The target was a CAP domain-containing protein from Rhodobacterales.

Target sequence: MAASSIPNGLRFTVDPRAQGQASASLAGEVNEMRRQQGLPLLRSLGELDRIAAARAADMARNGYFSHYDARGETVIKRVRESGLSSCRTSENIAFGQDTPLQTAIEWMRSPGHRKAMLDSKVDYIGTARAVAQGRAYWVAVFSRLC

Starting antibody Fv, with each chain numbered sequentially: VH: QVQLQQSGPGLVKPSGTLSLTCAVSGASIADGGYWSWVRQSPGRGLEWIGGIFATGFAHYSPSLKSRVTMSVDQPKNQFSLHLTSVTAADTAVYYCARGGPNLDYWGQGTLVTVSS VL: DIQLTQSPSSLSVSVGDRVTITCRASQAIGSNLAWYQQKPGKAPKLLLYAASSLASGVPSRFSGSGSGTDFTLTISSLQPEDFATYYCQHAEDLIFFGGGTKVEIK

Co-folded model of the target and the binder:
């Protein structure tokens, strides 16, 4: 399908460098913190990276910050639509951090975000970053495949 | 270049409905974005009321959720606020704005007084 | 709800003074904090976002710092046009504003 229209005054940029680079580094920082807590490392999954990238880009393009998108839907719906056999899905989002390390540290300092990062019942991760008009959005998607 | 122009009555009777409209120029609501209402009063300071997408899906402040609705008119490039069952506590300057996590464009403000 | 507490609520200063305003969040909000300037009869104007990034057209005498729960807005040398009320705002869990800091002429 053709891409949807781009809002006036905002330019949506999904940069393969931002998604790929930010994904690897952020996933690594999350896994380092899990290792320090004695938890199994999460495996990166390309489809979860794509879902995280779409989430980050959507927030950056539309200028909102929420787990709920314009259809009132969460990442759980996106994972279900992808065909992954997921039985547990959660999401961390962040805005304004310059680096993956800063993002992971600040998530660890937030009880709800910390709970998602250290969840012993998930086994896969997808991560992404999106920047538009100088605003950085970070997303991690955590999932258990069943 | 994005500009927000507000319209609507400045006087509303108690128990009535406050209705305001924000006209957008320099950007198209149909192209996306997140469009907010904020109010300001001496007793409450700045208070976010809600935000709406072009689709009509909205988030509302929990404190106002039961009395507030918002809507979008994409052909007219406008979004609107309706607050029902108003009391004197709803007297405030009302602003429309674009965005969240930060509000980068604001309307001029409309003082709405709730009085008999 | 994540509350924002600004201090001081007001201050009296002279042109040329260094002004420091603080904003404290009741829970960590990372860097998701904006600052606004509001002059009487006008809408708020976005001053800083992401804790420390200046909005377009904002003079370099304005700066922001902090992360987590403690944030600071600094005006390095106050100018006559800087007498205003300043608000912090986060969007970590819906949108919430601080109570404001009024900067007045001494």
């Amino acid at each position: 399908m053709a891409a949807s229209s781009i809002p006036n005054g905002l330019r949506f940029t999904v940069d393969p460098r931002a998604q790929g680079q930010a994904s690897a580094s952020l996933a690594g920082e999350v896994n380092e913190m899990r290792r320090q807590q004695g938890l199994p490392l999460l495996r990166s999954l390309g489809e979860l990276d794509r879902i995280a990238a779409a989430r980050a880009a959507d927030m950056a393009r539309n200028g909102y910050f929420s787990h709920y998108d314009a259809r009132g839907e969460t990442v759980i719906k996106r994972v279900r639509e992808s065909g992954l056999s997921s039985c547990r899905t959660s999401e961390n989002i962040a805005f304004g951090q310059d680096t993956p390390l800063q993002t992971a540290i600040e998530w660890m300092r937030s009880p709800g975000h910390r709970k998602a990062m250290l969840d012993s019942k998930v086994d896969y991760i997808g991560t992404a970053r999106a920047v538009a008009q100088g605003r950085a959005y970070w997303v991690a998607v955590f999932s258990r495949l069943c | 270049q994005v500009q927000l122009q507000q319209s609507g009555p400045g006087l509303v009777k108690p128990s009535g409905t406050l209705s305001l409209t924000c006209a957008v120029s320099g950007a198209s609501i149909a192209d996306g974005g997140y469009w907010s209402w904020v109010r300001q009063s001496p007793g409450r300071g700045l208070e976010w009321i809600g935000g709406i997408f072009a689709t009509g899906f909205a988030h509302y402040s929990p404190s106002l959720k039961s009395r507030v609705t918002m809507s979008v008119d994409q052909p007219k490039n406008q979004f609107s606020l309706h607050l029902t069952s108003v009391t004197a506590a709803d007297t405030a300057v009302y602003y429309c704005a674009r965005g969240g996590p930060n509000l980068d464009y604001w309307g001029q403000g409309t003082l709405v007084t709730v009085s008999s | 709800d994540i509350q924002l507490t600004q201090s001081p609520s007001s201050l009296s200063v002279s042109v040329g003074d260094r002004v420091t305003i603080t904003c404290r969040a009741s829970q960590a909000i990372g860097s998701n904090l904006a600052w606004y300037q509001q002059k009487p009869g006008k809408a708020p104007k976005l001053l800083l976002y992401a804790a420390s990034s200046l909005a377009s057209g904002v003079p370099s005498r304005f700066s922001g710092s902090g992360s987590g729960t403690d944030f600071t807005l600094t005006i390095s040398s106050l100018q006559p046009e800087d007498f205003a009320t300043y608000y912090c705002q986060h969007a970590e869990d819906l949108i919430f504003f601080g109570g404001g800091t009024k900067v007045e002429i001494k």

All the structures and outcomes that follow were computed, and none was measured in an experiment.

## Step 1: heavy Y34L and light S53T

Heavy Y34L with light S53T was predicted to weaken binding greatly. Heavy Tyr34 had rested against target Tyr64 and shared a backbone hydrogen bond with target Asn62, while light Ser53 had no lasting contact. The variant could not be placed reliably on the target, so we had no new contacts to inspect and could blame neither substitution alone. The starting design stayed.

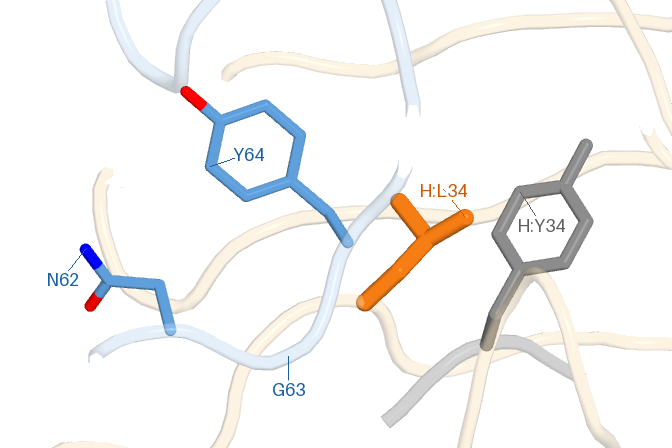
Heavy Y34L is shown near target Asn62, Gly63 and Tyr64, with the old side chain gray, the new one orange and the target residues blue. Each close-up shows one of several predicted models, with close polar atoms joined by dashes; the description keeps to bonds found in a majority of the models.

## Step 2: heavy Y34Q/N102S

Under heavy Y34Q/N102S, the modelled interface became stronger. Heavy Gln34 gave up the tyrosine's contacts, and heavy Ser102 lost the asparagine's faint touch on target Phe95 and Arg135. The antibody shifted, however, and although some other contacts went, heavy Phe57 reached target Arg71, heavy His59 met target Tyr68, and light Ala28 met target Glu106.

The benefit may have come from this repositioning, and the tyrosine was evidently dispensable. Both substitutions were carried forward.

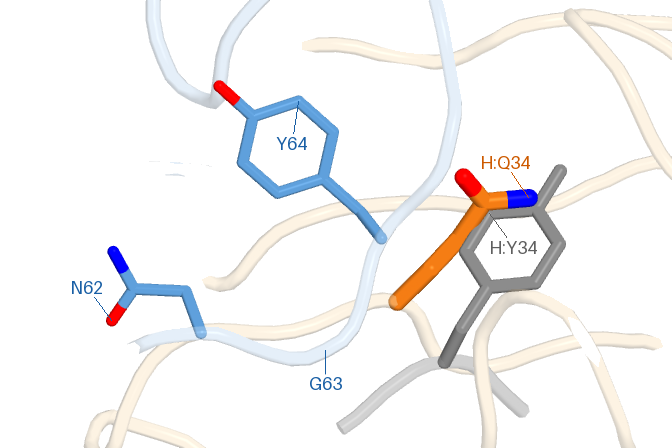
Heavy Y34Q is shown with target Asn62, Gly63 and Tyr64.

## Step 3: heavy H59Y and light A91S

Heavy H59Y with light A91S made the antibody a worse predicted binder than the best design so far. Heavy His59 had lain against target Tyr68, whereas the larger tyrosine only grazed target Ser66. Light residue 91 brushed target Phe65 either way, but its neighbors suffered: light Glu92 lost target Ile93 and His113, and light Asp93 lost its backbone hydrogen bond with target Phe65. Either substitution could have been responsible, and both were dropped.

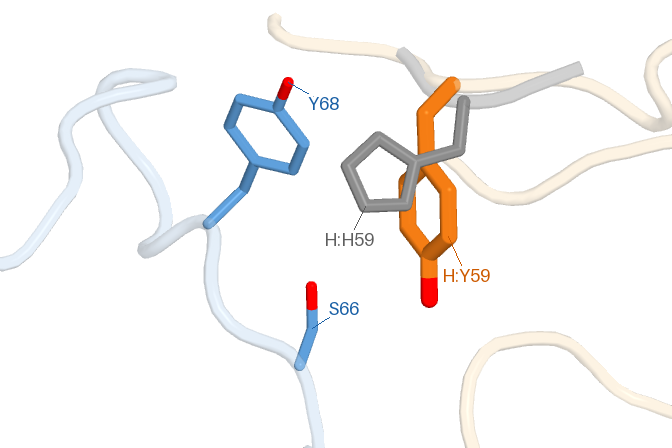
Heavy H59Y is shown with target Ser66 and Tyr68.

## Step 4: heavy H59Q

Adding heavy H59Q was expected to make binding tighter. The histidine's packing against target Tyr68 gave way to a hydrogen bond from glutamine to target Ser66, and heavy Pro101 gained contact with target Tyr137. A flexible amide plausibly suited this polar spot better than a ring did. The substitution joined the best design so far.

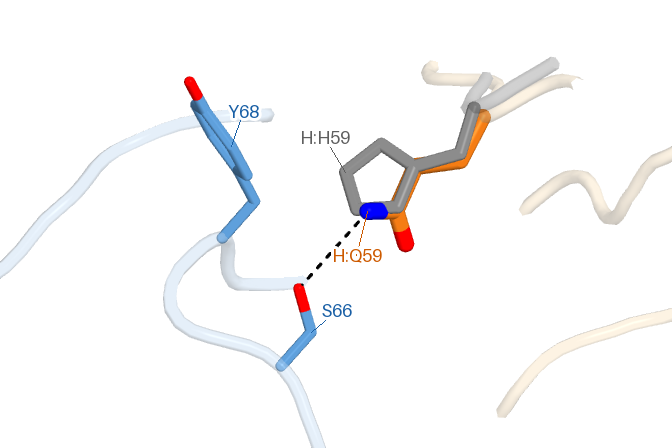
Heavy H59Q is shown beside target Ser66 and Tyr68.

## Step 5: heavy F53L

For heavy F53L, the computed verdict on binding was strongly unfavorable. Heavy Phe53, in CDR-H2, had sat against target Tyr64, Asp69 and Ala70, and with leucine no dependable binding arrangement emerged. Since leucine is also hydrophobic, this target loop probably needed the broad, flat face of the ring. Phenylalanine was retained.

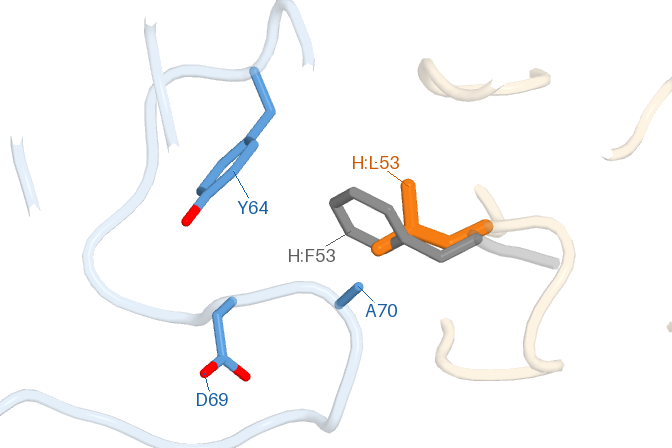
Heavy F53L is shown with target Tyr64, Asp69 and Ala70.

## Step 6: heavy P101E

Heavy P101E was predicted to weaken binding severely. Heavy Pro101, in CDR-H3, had nestled against target Phe95 and Tyr137, and the glutamate variant gave no trustworthy complex. Putting a charge against these aromatic strand residues was probably costly, and losing proline's rigidity may also have loosened the loop. Proline stayed.

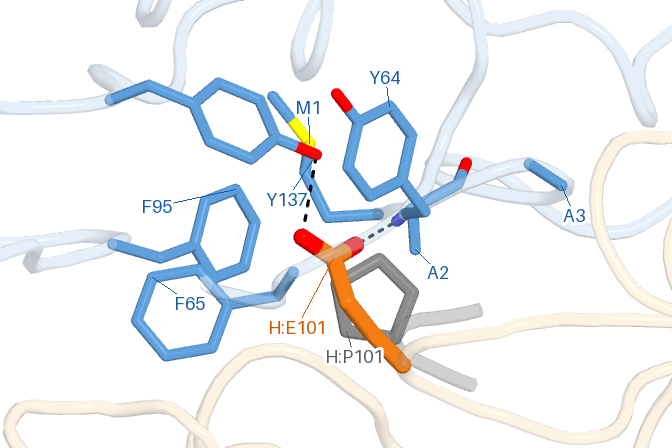
Heavy P101E is shown with target residues including Tyr64, Phe65, Phe95 and Tyr137.

## Step 7: heavy G33N/R98Q

Under heavy G33N/R98Q, the modelled interface became neither appreciably stronger nor weaker. Heavy Asn33 hydrogen-bonded to target Arg11, replacing the glycine's backbone bond with target Asn62. Heavy Gln98 still leaned on target Arg11, now without a clash of positive charges, but lost the arginine's hydrogen bond to the backbone of target Gly9.

Elsewhere, heavy Asp104 gained a salt bridge with target Arg11, while heavy Gln59 let go of target Ser66. Gains and losses seemed to cancel, and the pair was not kept.

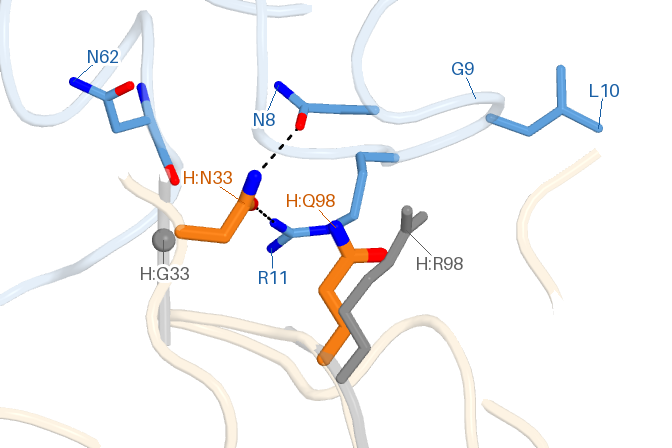
Heavy G33N/R98Q is shown with target Asn8, Gly9, Leu10, Arg11 and Asn62.

## Step 8: heavy G32Q

Heavy G32Q made the antibody bind far worse in the prediction. Heavy Gly32 had only skimmed target Arg11 and Asn62, and glutamine still skimmed the latter. Farther away, light Ala55 lost target Phe12, and light Asp93 lost its backbone bond with target Phe65. The local contacts did not explain so large a drop, though CDR-H1 may have needed glycine's backbone freedom. The substitution was discarded.

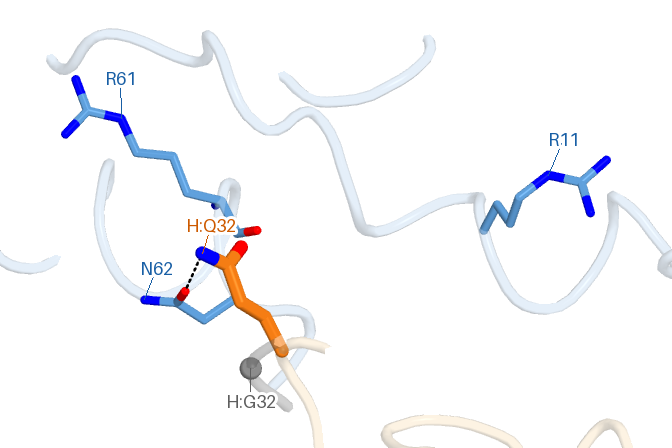
Heavy G32Q is shown with target Arg11, Arg61 and Asn62.

## Step 9: heavy L103I and light S31V

Adding heavy L103I and light S31V was expected to tighten binding. Light Ser31 had touched target Gly96 and hydrogen-bonded to its backbone. Valine gave up that bond but packed against both target Gly96 and Gln97. Heavy residue 103 made no persistent target contact before or after.

Heavy Tyr105 also gained a hydrogen bond to the backbone of target Leu10, and light Ala28 reached target Ser110. Against that, light Gln27 lost target Ser110 and Pro111, and heavy Gln59 lost its bond to target Ser66, which was apparently not essential. Valine's wider nonpolar contact was a plausible source of the gain, but isoleucine could have helped by reshaping CDR-H3. Both were carried forward.

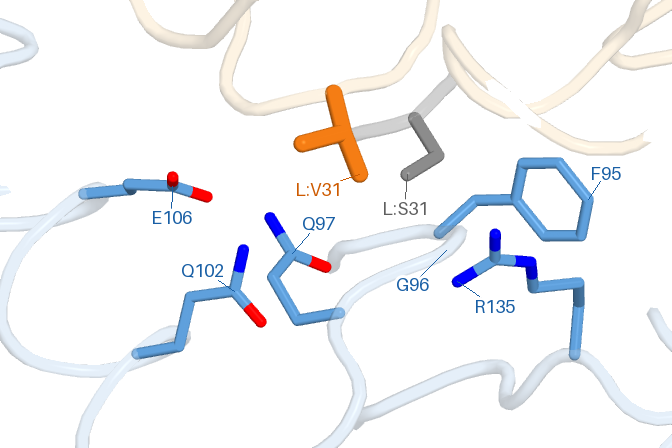
Light S31V is shown with target residues including Phe95, Gly96, Gln97 and Gln102.

## Step 10: light Y49R

For light Y49R, the predicted effect on binding was unfavorable. This framework tyrosine had covered target Phe12 and Thr13, whereas arginine merely brushed target Gln133. Target Phe12 found new partners in heavy Val2, Ala27 and Trp35 but lost heavy Asp104, and heavy Tyr105 lost contacts with target Gly9 and Leu10. An aromatic ring seemed to hold this stretch better than a long, charged side chain, and tyrosine remained.

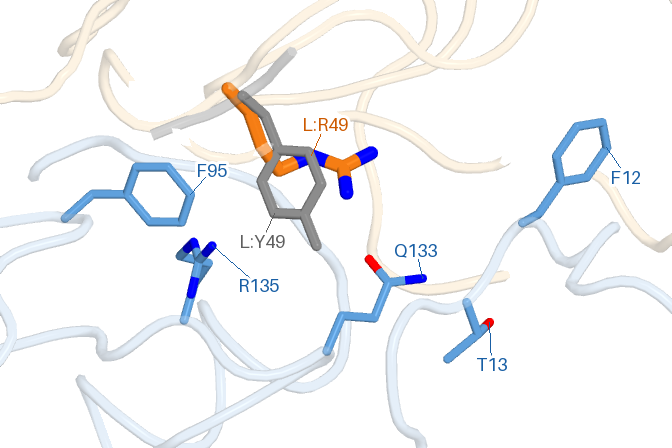
Light Y49R is shown with target Phe12, Thr13, Phe95, Gln133 and Arg135.

## Step 11: heavy Y105F and light S53K

Heavy Y105F with light S53K left predicted binding about as it was. Heavy Tyr105 had hydrogen-bonded to the backbone of target Gly9 and Leu10; phenylalanine, lacking the hydroxyl, settled against target Phe12 and Thr13 instead. Light Lys53 exchanged the serine's hydrogen bond to target Arg135 for a salt bridge with target Asp98.

The antibody moved, so that heavy Ser102 and Asp104 engaged target Arg135, while heavy Gly100 lost target Gly63 and heavy Pro101 lost target Tyr137. It looked like an even trade, and the best design so far was unchanged.

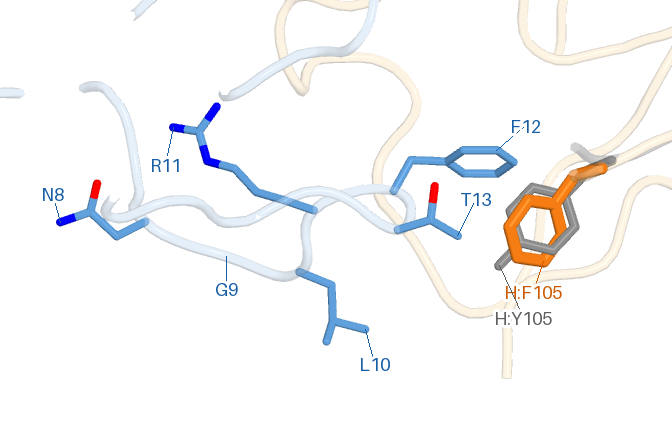
Heavy Y105F is shown with the target stretch from Asn8 to Thr13.

## Step 12: heavy F57H and light N32A

Under heavy F57H and light N32A, the computed interface became much weaker. Heavy Phe57 had spanned target Tyr68, Ala70, Arg71 and Gly72, and histidine kept only the last. Light residue 32 still touched target Phe95 as alanine. The binding orientation changed, costing heavy-chain contacts with target Gly9, Phe12 and Tyr137. The smaller, more polar ring was the likelier cause, though the pairing left that open. Neither substitution was kept.

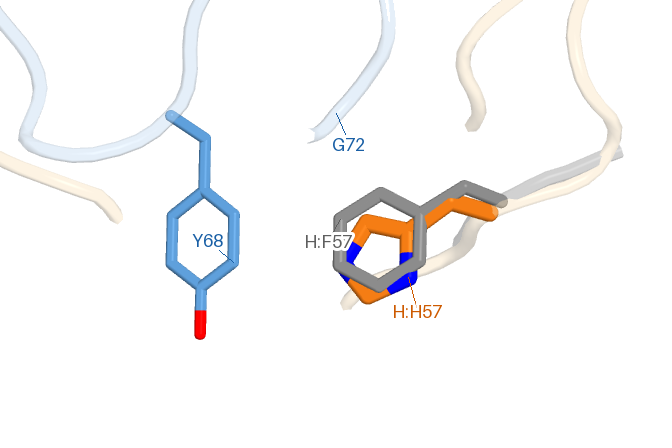
Heavy F57H is shown with target Tyr68 and Gly72, with the old binder overlaid on the new pose.

## Step 13: heavy F57E/S102F

Heavy F57E/S102F made the antibody a far poorer predicted binder. Glutamate put a charge where heavy Phe57 had lain across the target loop, and phenylalanine added bulk where heavy Ser102 had scarcely reached target Thr13. No reliable complex was obtained. Two large drops now pointed toward heavy Phe57, although each involved a second substitution. This pair was also set aside.

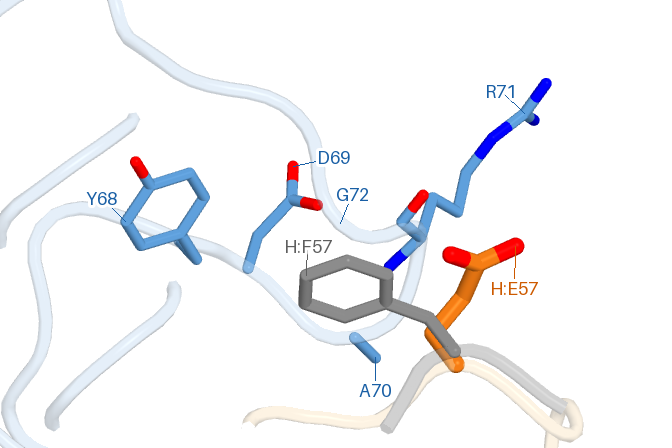
Heavy F57E is shown with the target loop from Tyr68 to Gly72.

## Step 14: heavy D104E

Adding heavy D104E was expected to make binding weaker. Heavy Asp104 had contacted target Arg11 and Phe12, forming a salt bridge with the arginine. Glutamate lay against target Phe12 and Thr13 without that bridge. Heavy Tyr105 also lost contacts with target Gly9 and Leu10, and light Leu46 lost target Phe12. With the charge unchanged, one extra methylene was apparently enough to misalign this patch, and aspartate stayed.

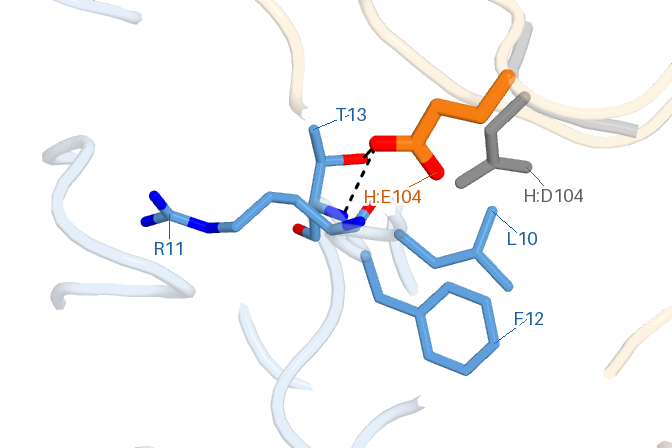
Heavy D104E is shown with target Leu10, Arg11, Phe12 and Thr13.

## Step 15: light N32R

For light N32R, the modelled verdict on binding was strongly unfavorable. Arginine kept the asparagine's contact with target Phe95 and added target Phe65. Yet light Val31 lost target Gln97, light Ala50 lost target Phe95, and light Ser52 lost its hydrogen bond to target Arg135. Despite some gains elsewhere, the long, charged side chain may have crowded its neighbors off the surface. It was not kept.

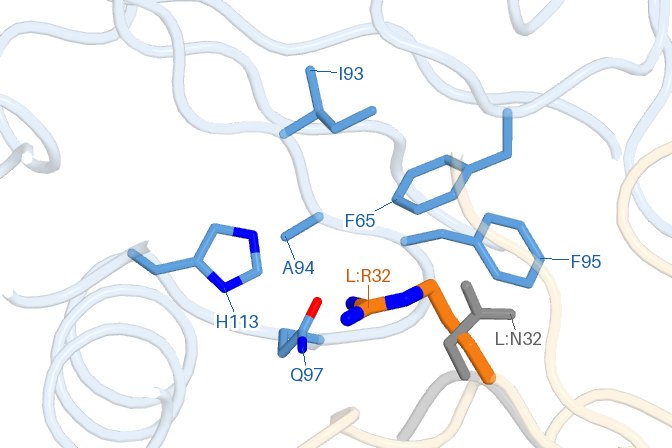
Light N32R is shown with target residues including Phe65, Phe95 and Gln97.

## The resulting design and its lessons

The best design overall came from step 9 and carried heavy Y34Q/H59Q/N102S/L103I and light S31V. It was predicted to bind far better than the starting antibody, with a confidently modelled interface.

Final sequence: VH: QVQLQQSGPGLVKPSGTLSLTCAVSGASIADGGQWSWVRQSPGRGLEWIGGIFATGFAQYSPSLKSRVTMSVDQPKNQFSLHLTSVTAADTAVYYCARGGPSIDYWGQGTLVTVSS VL: DIQLTQSPSSLSVSVGDRVTITCRASQAIGVNLAWYQQKPGKAPKLLLYAASSLASGVPSRFSGSGSGTDFTLTISSLQPEDFATYYCQHAEDLIFFGGGTKVEIK

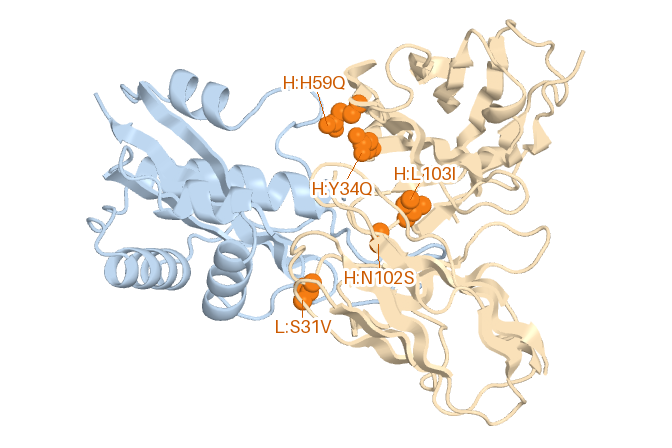
The whole final complex is shown with the target pale blue, the binder pale orange and the side chains that differ from the start as orange spheres.

So what did this target want? The predictions favored aromatic rings at heavy 53 and probably heavy 57, lying along the target loop from Tyr64 to Gly72. Heavy Thr55 and Gly100 added hydrogen bonds to the target backbone. Proline was preferred at heavy 101, against target Phe65, Phe95 and Tyr137. Around target Arg11 and Phe12, the favored partners were a short acid at heavy 104 and tyrosine at light 49.

The predicted gains came from outside those anchors. Glutamine at heavy 59 helped on its own, while polar residues at heavy 34 and 102, and branched nonpolar ones at heavy 103 and light 31, were tested only as pairs.

The predictions argued against replacing the packing rings with smaller or charged side chains, lengthening heavy Asp104, or adding bulk at heavy Gly32 or light Asn32. Even conservative swaps could be costly at the anchors, and a new contact was best judged together with what its neighbors lost.